Engineer: The target is the Tol-pal system-associated acyl-CoA thioesterase from Pseudomonadota, and the binder is an antibody Fv.

Target sequence: MLEYKLPIRVYIEDTDAGGIVYYVNYLKYFERARTELIRSMGVDKTAVMEDGSVFVVTSASIDYLLPARLDDEIVARATVIDAGGASIVFEQAVSRGDEILARGKVTAALTDGQTGRPKRMPVALRSALKAAVNSSEVTDDR

Starting design: VH: QVQLQESGPGLVKPSQTLSLTCSFSGFSSSVSARGAGWIRQPSGKGLEWLAHILVLDGKKYNPSLKSRLTISKDTSKNQVSLKITSVTAADTAVYFCAHVRSGNLGIDYWGQGTLVTVSS VL: DIQMTQSTSSLSASVGDRVTITCRASQSIGTALNWYQQKPGKAVKLLIYYDDDLQSGVPSRFSGSGSGTDYTLTISSLQQEDFATYFCQQDYNQTFTFGQGTKLEIK

In silico complex, binder last:
């Protein structure tokens, strides 16, 4: 399993006039969680690989279930559920305690930072993502 | 079966360099795709984290020992190594190798440990 | 540098008791708190990660919780096999520190 849970305090800058988190900010919370997941894999520069490659979101879906409010303590989660040669699929959520406030899926692809063209992931990264998706910590025949 | 096996010298003289090796087996991928760390425990005392090297080769060291520590992977041998320079009696401990999960999901597999004694 | 303090070095309890073991962080670490069990002659075992997530294969009588900088490991009904030393550990900034350990002794 490859996952990261990011604790977040909701500040007034995140809220609208009604005192609830504006819906686009949930996508920012999702992005922070993915960034910290990649950092936790041993990357000194976040969102940018050692060779200048970058992950770019190619699709995102989000369901808004319950509102987050000013001063809430929430958790943004990112879990890797699938990986290809150049792409990663994340299952993501924002929660407050046991309550799910928002959930969705995000697909990101590795791209060349200069040209923007798709780029195959490094072997170490691909191997780690595949191991996490298979949820196996032991040798198997795959 | 997942196994982490420490290998070390047993006895080291003061001022020398202590070298430890950890062999990984039973994982579905090689150490090149895995995080690893070292923890030690002096007799009758608690656990002290020394260093880890993560999946994408980022290294972190215990700040109080950083100048004396070097962690590395040897992917051809599926091993992780730790060196500790200028050892003293305070470095006498059981040394554990550990598998460190990305995402701050904890240390899910530990070796049985190897005792290292620093004595003249 | 984040310090983890387990102020109680040992506890005695009987089989069937509810046991709590506490740990305090020197600063806010959120959910970046793990719990481990150490028995003589056995590999160290991860029990809880992310403050309150139960590791696969760990009995449901183990639970974790945190409030502010104070964290607890709870064993809801102590079993004979739970006799061990328990450590908390932080991984907030990708460095690790352990608490001093709490030895749980069966009466």
């Amino acid at each position: 399993m490859l996952e990261y849970k990011l604790p977040i305090r909701v500040y007034i800058e995140d809220t609208d006039a009604g005192g609830i988190v504006y819906y686009v900010n949930y996508l920012k919370y999702f992005e922070r969680a993915r960034t910290e997941l990649i950092r936790s894999m041993g990357v000194d520069k976040t969102a940018v690989m050692e060779d200048g490659s970058v992950f770019v979101v190619t699709s995102a879906s989000i369901d808004y279930l319950l509102p987050a409010r000013l001063d809430d303590e929430i958790v943004a989660r990112a879990t890797v559920i699938d990986a290809g040669g150049a792409s990663i699929v994340f299952e993501q959520a924002v929660s407050r305690g046991d309550e799910i406030l928002a959930r969705g899926k995000v697909t990101a692809a590795l791209t060349d930072g200069q040209t923007g063209r798709p780029k195959r992931m490094p072997v170490a990264l691909r191997s780690a993502l595949k191991a996490a998706v298979n949820s196996s910590e032991v040798t198997d025949d795959r | 079966q997942v196994q982490l096996q420490e290998s070390g010298p047993g006895l080291v003289k003061p001022s020398q360099t202590l070298s430890l090796t950890c062999s990984f087996s039973g994982f579905s991928s090689s150490v090149s795709a895995r995080g690893a760390g070292w923890i030690r425990q002096p007799s009758g005392k608690g656990l002290e984290w020394l260093a880890h090297i993560l999946v994408l080769d980022g290294k972190k060291y215990n700040p109080s020992l950083k100048s004396r520590l070097t962690i590395s992977k040897d992917t051809s041998k599926n091993q992780v190594s730790l060196k500790i320079t200028s050892v003293t009696a305070a470095d006498t401990a059981v040394y554990f190798c550990a598998h460190v999960r990305s995402g701050n999901l904890g240390i899910d597999y530990w070796g049985q440990g190897t005792l290292v004694t620093v004595s003249s | 540098d984040i310090q983890m303090t387990q102020s109680t070095s040992s506890l005695s309890a009987s089989v069937g008791d509810r046991v709590t073991i506490t740990c305090r962080a020197s600063q806010s670490i959120g959910t970046a708190l793990n719990w481990y069990q150490q028995k003589p002659g056995k590999a160290v075992k991860l029990l809880i990660y992310y403050d309150d997530d139960l590791q696969s294969g760990v009995p449901s009588r183990f639970s974790g919780s945190g409030s502010g900088t104070d964290y607890t490991l709870t064993i809801s009904s102590l079993q004979q096999e739970d006799f061990a030393t328990y450590f908390c550990q932080q991984d907030y900034n990708q460095t690790f520190t352990f608490g001093q350990g709490t030895k749980l002794e069966i009466k």

Where is the site?

Analyst: It spans the target's N-terminal strand, a helix and loop around Met41 and Gly42, and a helix around Ala128. Numbering runs sequentially along each chain, without an antibody scheme. All structures and outcomes here are computed predictions, with no lab measurement behind them.

Engineer: The first round changes heavy-chain Ala33, which rests against target Ser127. Does A33W impair binding?

Analyst: Yes, predicted binding is impaired. The variant has no reliable placement, perhaps because tryptophan is too bulky beside that helix. The starting design remains the parent, the best so far.

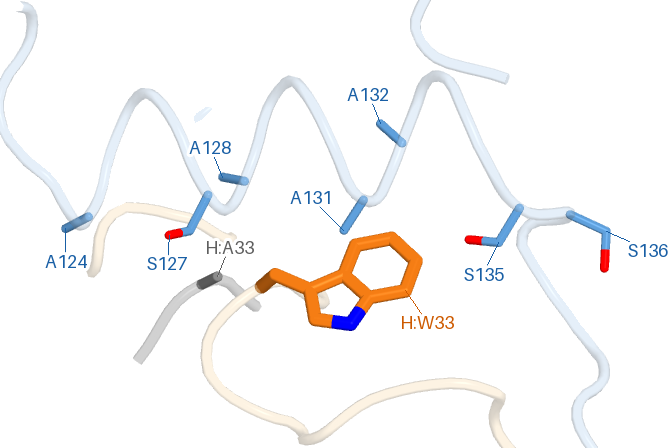
Heavy-chain A33W near target Ser127, Ala128 and Ala131, with the old side chain gray, the new one orange and target residues blue. Only one of the repeated predictions is pictured each time, with dashes for its possible hydrogen bonds; the text follows the consensus of the predictions, so the two can differ.

Engineer: Heavy-chain Arg34 forms a salt bridge with target Glu137. How would R34V change engagement?

Analyst: It leaves modelled engagement about unchanged, so the parent stays. Valine has no lasting contact, and light-chain Tyr50 leaves target Tyr4. The salt bridge appears dispensable.

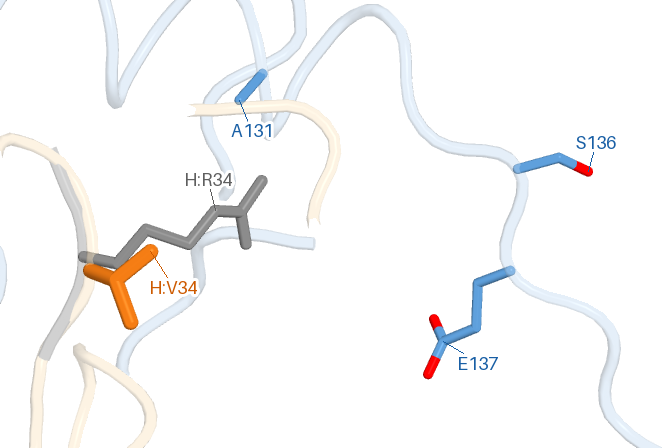
Heavy-chain R34V with target Ala131, Ser136 and Glu137.

Engineer: Heavy-chain Gly26 and Ser28 hydrogen-bond to the backbone of target Thr139 and Ser136, respectively. What happens with G26I plus S28T?

Analyst: Binding is expected to stay level, and neither is kept. Both bonds disappear, along with the contacts to target Ser127 and Glu137, suggesting that the target's C-terminal stretch contributes little.

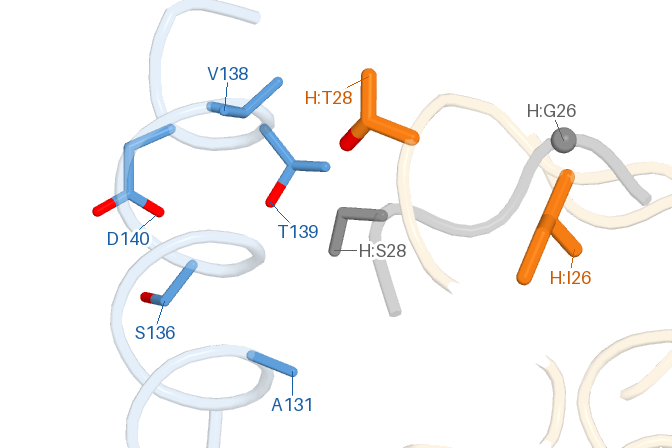
Heavy-chain G26I and S28T with target Ser136, Val138 and Thr139.

Engineer: Heavy-chain Val55 shares a backbone hydrogen bond with target Met41 and touches Ala128. True or false: V55L binds less tightly than the parent.

Analyst: True, it is predicted to bind less tightly and is dropped. Leucine keeps both contacts and adds packing against Met41, but other heavy-chain residues lose target Ala124, Ser127 and Ser136. The longer side chain may nudge them off that helix.

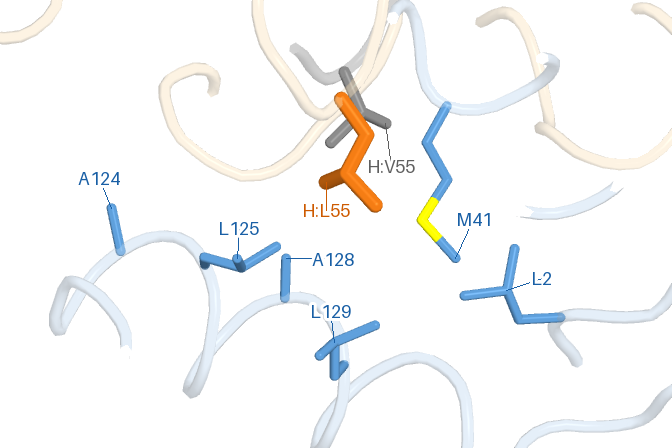
Heavy-chain V55L with target Met41, Ala124, Leu125 and Ala128.

Engineer: Back to heavy-chain Ala33, against target Ser127. Does A33E impair binding?

Analyst: No, computed binding is left intact, and the parent stands. Glutamate touches Ser127 and hydrogen-bonds to it, while heavy-chain Ser28 loses its bond to target Ser136. A flexible polar side chain seems to fit where a large rigid ring does not.

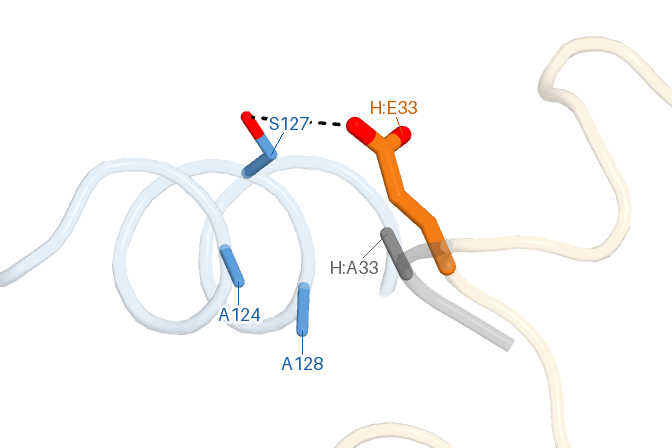
Heavy-chain A33E with target Ala124, Ser127 and Ala128.

Engineer: Heavy-chain Ser32 only grazes target Ala124. How would S32W change engagement?

Analyst: It weakens predicted engagement, so serine stays. No dependable arrangement of the complex emerges. The large ring might crowd the helix or distort its own loop.

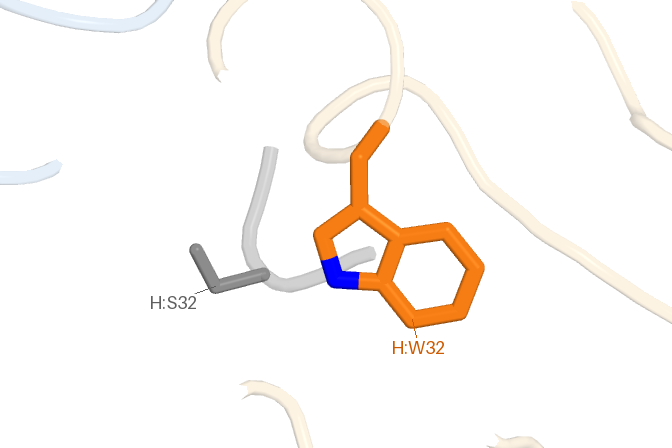
Heavy-chain S32W, with the parent laid onto the new pose and no target residue within drawing range.

Engineer: Light-chain Ala32 has no consistent target contact. What happens to binding with A32F?

Analyst: It is predicted to improve, making this the new parent. Phenylalanine lies against target Tyr4 and Pro7, both good partners for an aromatic ring. That apparently outweighs losing light-chain Tyr50's contact with Tyr4 and the hydrogen bonds to target Arg39 and Ser136.

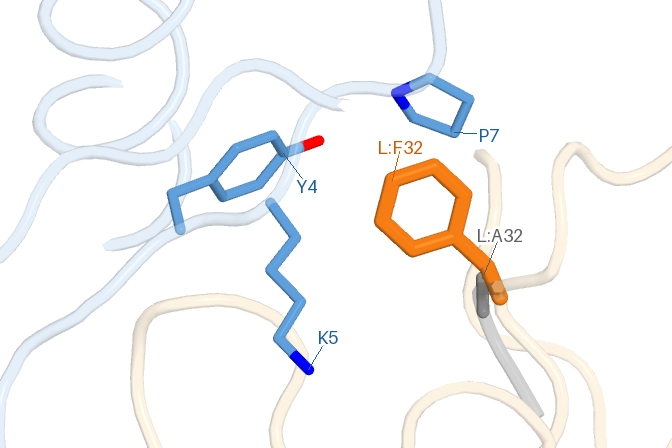
Light-chain A32F with target Tyr4, Lys5 and Pro7.

Engineer: Heavy-chain Gly58 pairs backbones with target Gly42, while light-chain Tyr50 touches target Lys5 and hydrogen-bonds to its backbone. True or false: G58D with Y50D binds less tightly than the parent.

Analyst: True, far less tightly in the prediction, and both are discarded. The binder cannot be placed with confidence. Aspartate could strain a turn that needs glycine, or losing the tyrosine ring could loosen the hold on the strand. This round cannot separate the two.

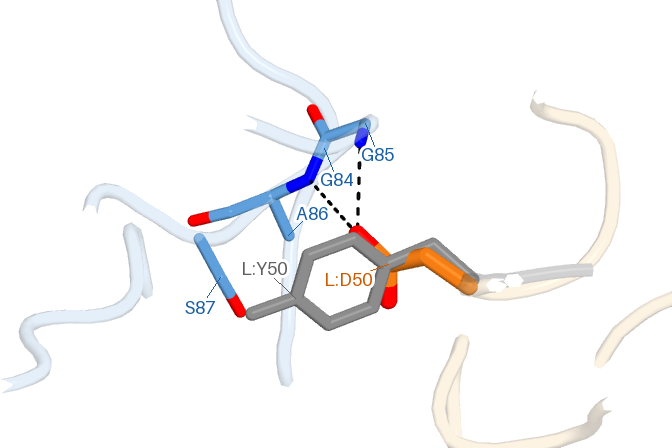
Light-chain Y50D, with the parent laid onto the new pose, near target Gly84, Gly85, Ala86 and Ser87.

Engineer: Heavy-chain Arg34 still pairs with target Glu137. Does R34N impair binding?

Analyst: No, it improves modelled binding and joins the parent. Asparagine has no stable target contact, so the contacts don't explain the gain. Valine brought no benefit in the earlier parent, so asparagine may do something specific for the loop's shape.

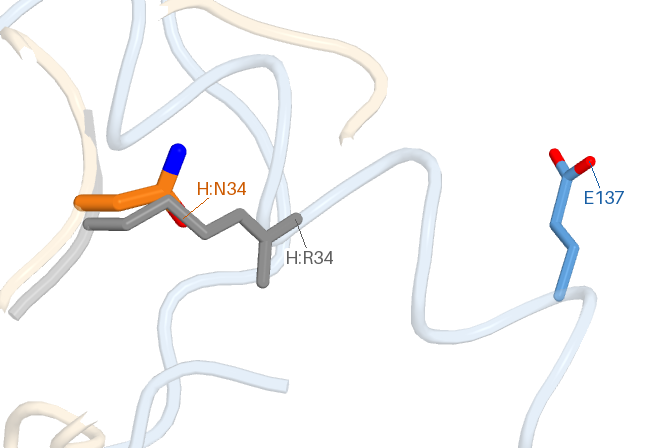
Heavy-chain R34N with target Glu137.

Engineer: Heavy-chain Lys60 is just within reach of target Asp44. How would K60L change engagement?

Analyst: It greatly weakens predicted engagement, so lysine stays. Leucine finds no lasting partner. Attraction between opposite charges probably matters here even with little direct contact.

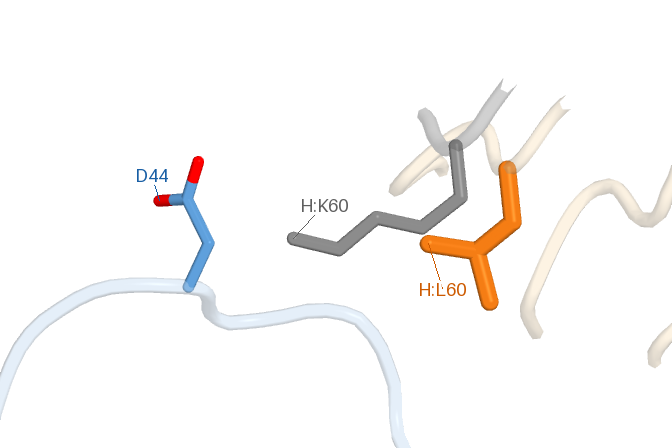
Heavy-chain K60L with target Asp44.

Engineer: Light-chain Thr31 makes no regular contact with the target. What happens with T31I?

Analyst: Binding is expected to deteriorate, and the parent is unchanged. Yet isoleucine meets target Lys5 and Pro7, and light-chain Tyr50 regains target Tyr4. These added contacts don't account for the decline.

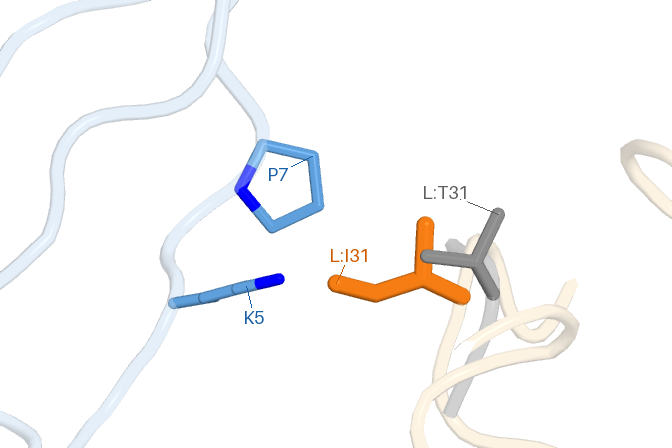
Light-chain T31I with target Lys5 and Pro7.

Engineer: Light-chain Asp51, like Thr31, has no settled target contact. True or false: T31I with D51A binds less tightly than the parent.

Analyst: False, it is predicted to bind more tightly, and both mutations carry forward. Isoleucine again meets target Lys5 and Pro7, heavy-chain Asn104 picks up target Tyr4, and the alanine stays off the interface. Comparison with the previous round credits D51A, at least alongside isoleucine. Removing the charge may let the neighboring loops settle against the strand.

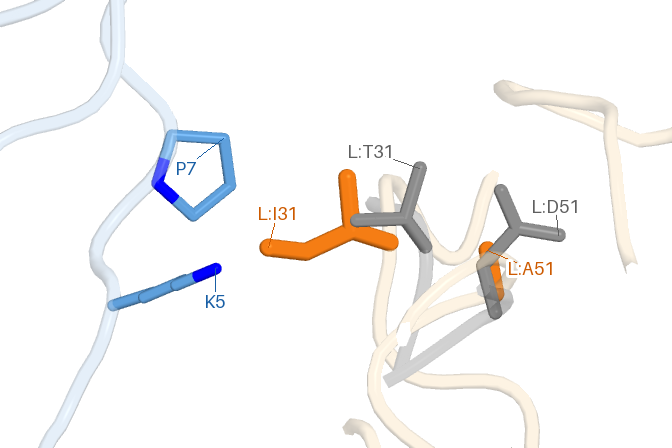
Light-chain T31I and D51A with target Lys5 and Pro7.

Engineer: Heavy-chain Leu56 bonds to the backbone of target Met41 and nestles among Met41, Gly42, Val43, Ala124 and Leu125. Does L56V impair binding?

Analyst: Yes, predicted binding is severely impaired, so leucine stays. Valine keeps the backbone bond but packs against only Val43 and Leu125, and heavy-chain Gly58 loses its bond to target Gly42. Valine seems to fill this hydrophobic pocket poorly.

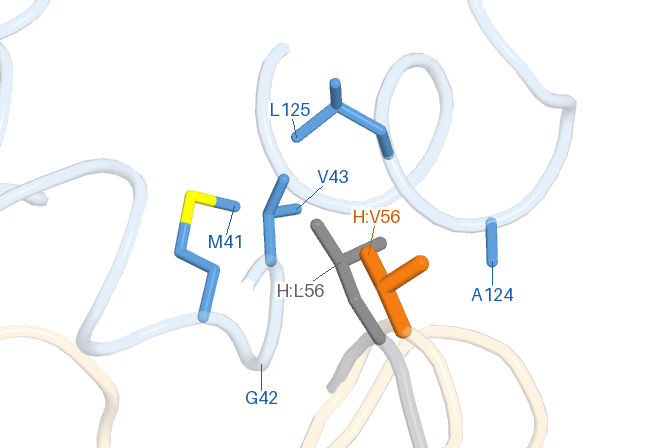
Heavy-chain L56V with target Met41, Gly42, Val43, Ala124 and Leu125.

Engineer: Light-chain Asp53 forms a salt bridge with target Lys5. How would D53E change engagement?

Analyst: It leaves computed engagement much the same and is not kept. Glutamate makes the same bridge, presumably because the flexible lysine accommodates either length.

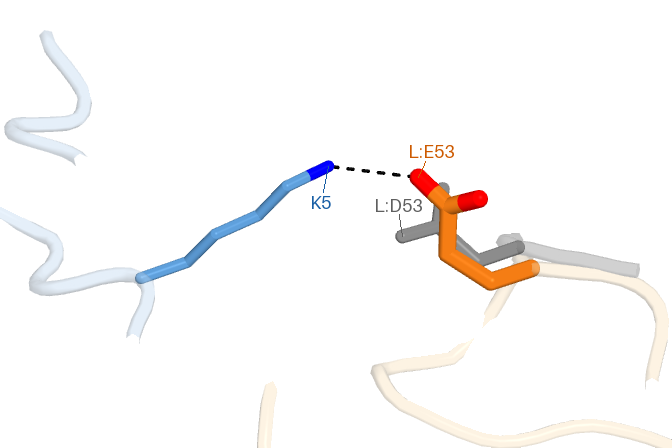
Light-chain D53E with target Lys5.

Engineer: Take heavy-chain Leu56 again, in its pocket between target Met41 and Leu125. What happens with L56I?

Analyst: Binding is predicted to deteriorate sharply, and the parent holds. There is no trustworthy pose to inspect. Isoleucine matches leucine in size but, like valine, branches next to the backbone, so shape probably matters here beyond hydrophobicity.

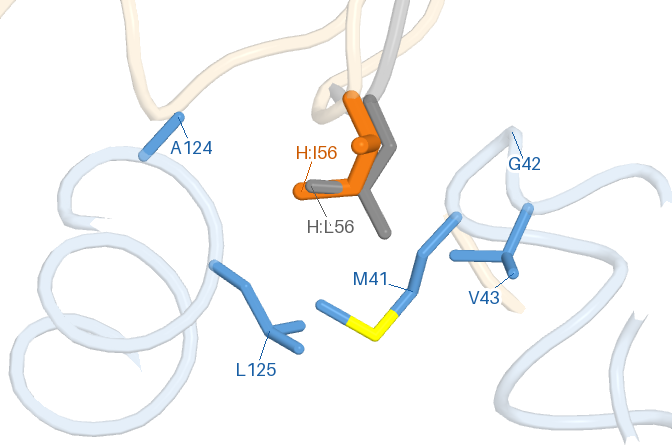
Heavy-chain L56I with target Met41, Gly42, Val43, Ala124 and Leu125.

Engineer: Heavy-chain Leu105 lightly brushes target Met1 and Glu3. True or false: L105D binds less tightly than the parent.

Analyst: True, modelled binding is much weaker, and the mutation is dropped. The binder shifts, with aspartate skimming target Leu2 and Glu3. It gains contacts with target Ser40 and the Glu3 backbone but loses packing at Ala124, Ser127 and Ala128. An acid beside Glu3, on an otherwise greasy patch, is probably repelled.

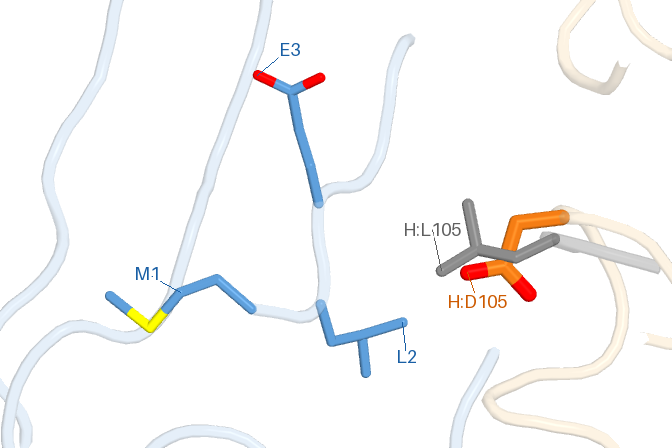
Heavy-chain L105D with target Met1, Leu2 and Glu3.

Engineer: Heavy-chain Gly103 hydrogen-bonds through its backbone to target Ser40. Does G103R impair binding?

Analyst: No, it improves predicted binding and is kept. Arginine bonds backbone to backbone with Ser40 and rests against it. Heavy-chain Arg101, Ser102 and Leu105 gain contacts with target Met1, Ser40 and Leu2, respectively, though some packing at target Met41 and Ala124 goes. The new arginine forms no salt bridge, so the benefit may come from a better-seated loop.

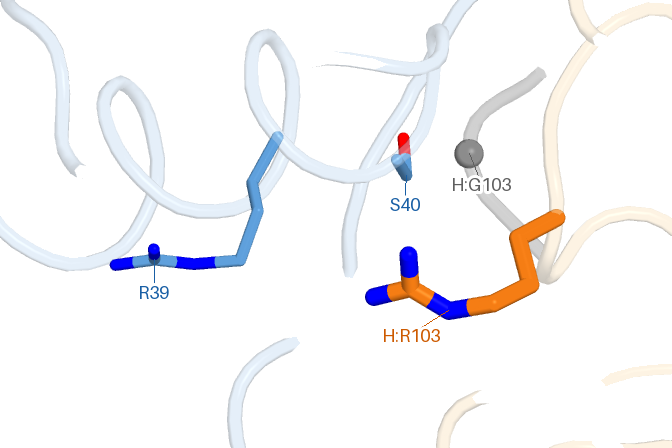
Heavy-chain G103R, with the parent laid onto the new pose, beside target Arg39 and Ser40.

Engineer: Which design ranks best overall?

Analyst: The one with heavy-chain R34N and G103R plus light-chain T31I, A32F and D51A. Its predicted binding is far better than the starting design's, and its interface is modelled with confidence.

Final design: VH: QVQLQESGPGLVKPSQTLSLTCSFSGFSSSVSANGAGWIRQPSGKGLEWLAHILVLDGKKYNPSLKSRLTISKDTSKNQVSLKITSVTAADTAVYFCAHVRSRNLGIDYWGQGTLVTVSS VL: DIQMTQSTSSLSASVGDRVTITCRASQSIGIFLNWYQQKPGKAVKLLIYYADDLQSGVPSRFSGSGSGTDYTLTISSLQQEDFATYFCQQDYNQTFTFGQGTKLEIK

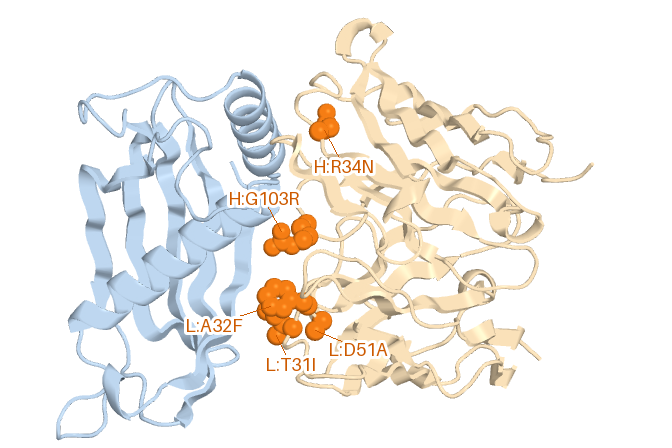
The whole final complex, with the target pale blue, the binder pale orange and side chains that differ from the start as orange spheres.

Engineer: So what does this target want from a binder?

Analyst: The predictions favor a heavy-chain loop fitted closely around target Met41 and Gly42, with Val55, Leu56 and Gly58 making backbone bonds and leucine filling the pocket. They also favor a positive heavy-chain Lys60, which forms a salt bridge with target Asp44 in the final model. Heavy-chain Arg103 suits target Ser40, and nonpolar heavy-chain Leu105 suits target Leu2.

Along the target's N-terminal strand, they favor aromatic light-chain Phe32 and Tyr50, with either acid at position 53 facing target Lys5. Light-chain Ile31 comes out ahead only together with Ala51, which, like heavy-chain Asn34, seems to act indirectly.

On the heavy chain, they disfavor tryptophan at 32 or 33, leucine at 55, valine or isoleucine at 56, leucine in place of the charge at 60, and an acid at 105. They also argue against combining heavy-chain G58D with light-chain Y50D.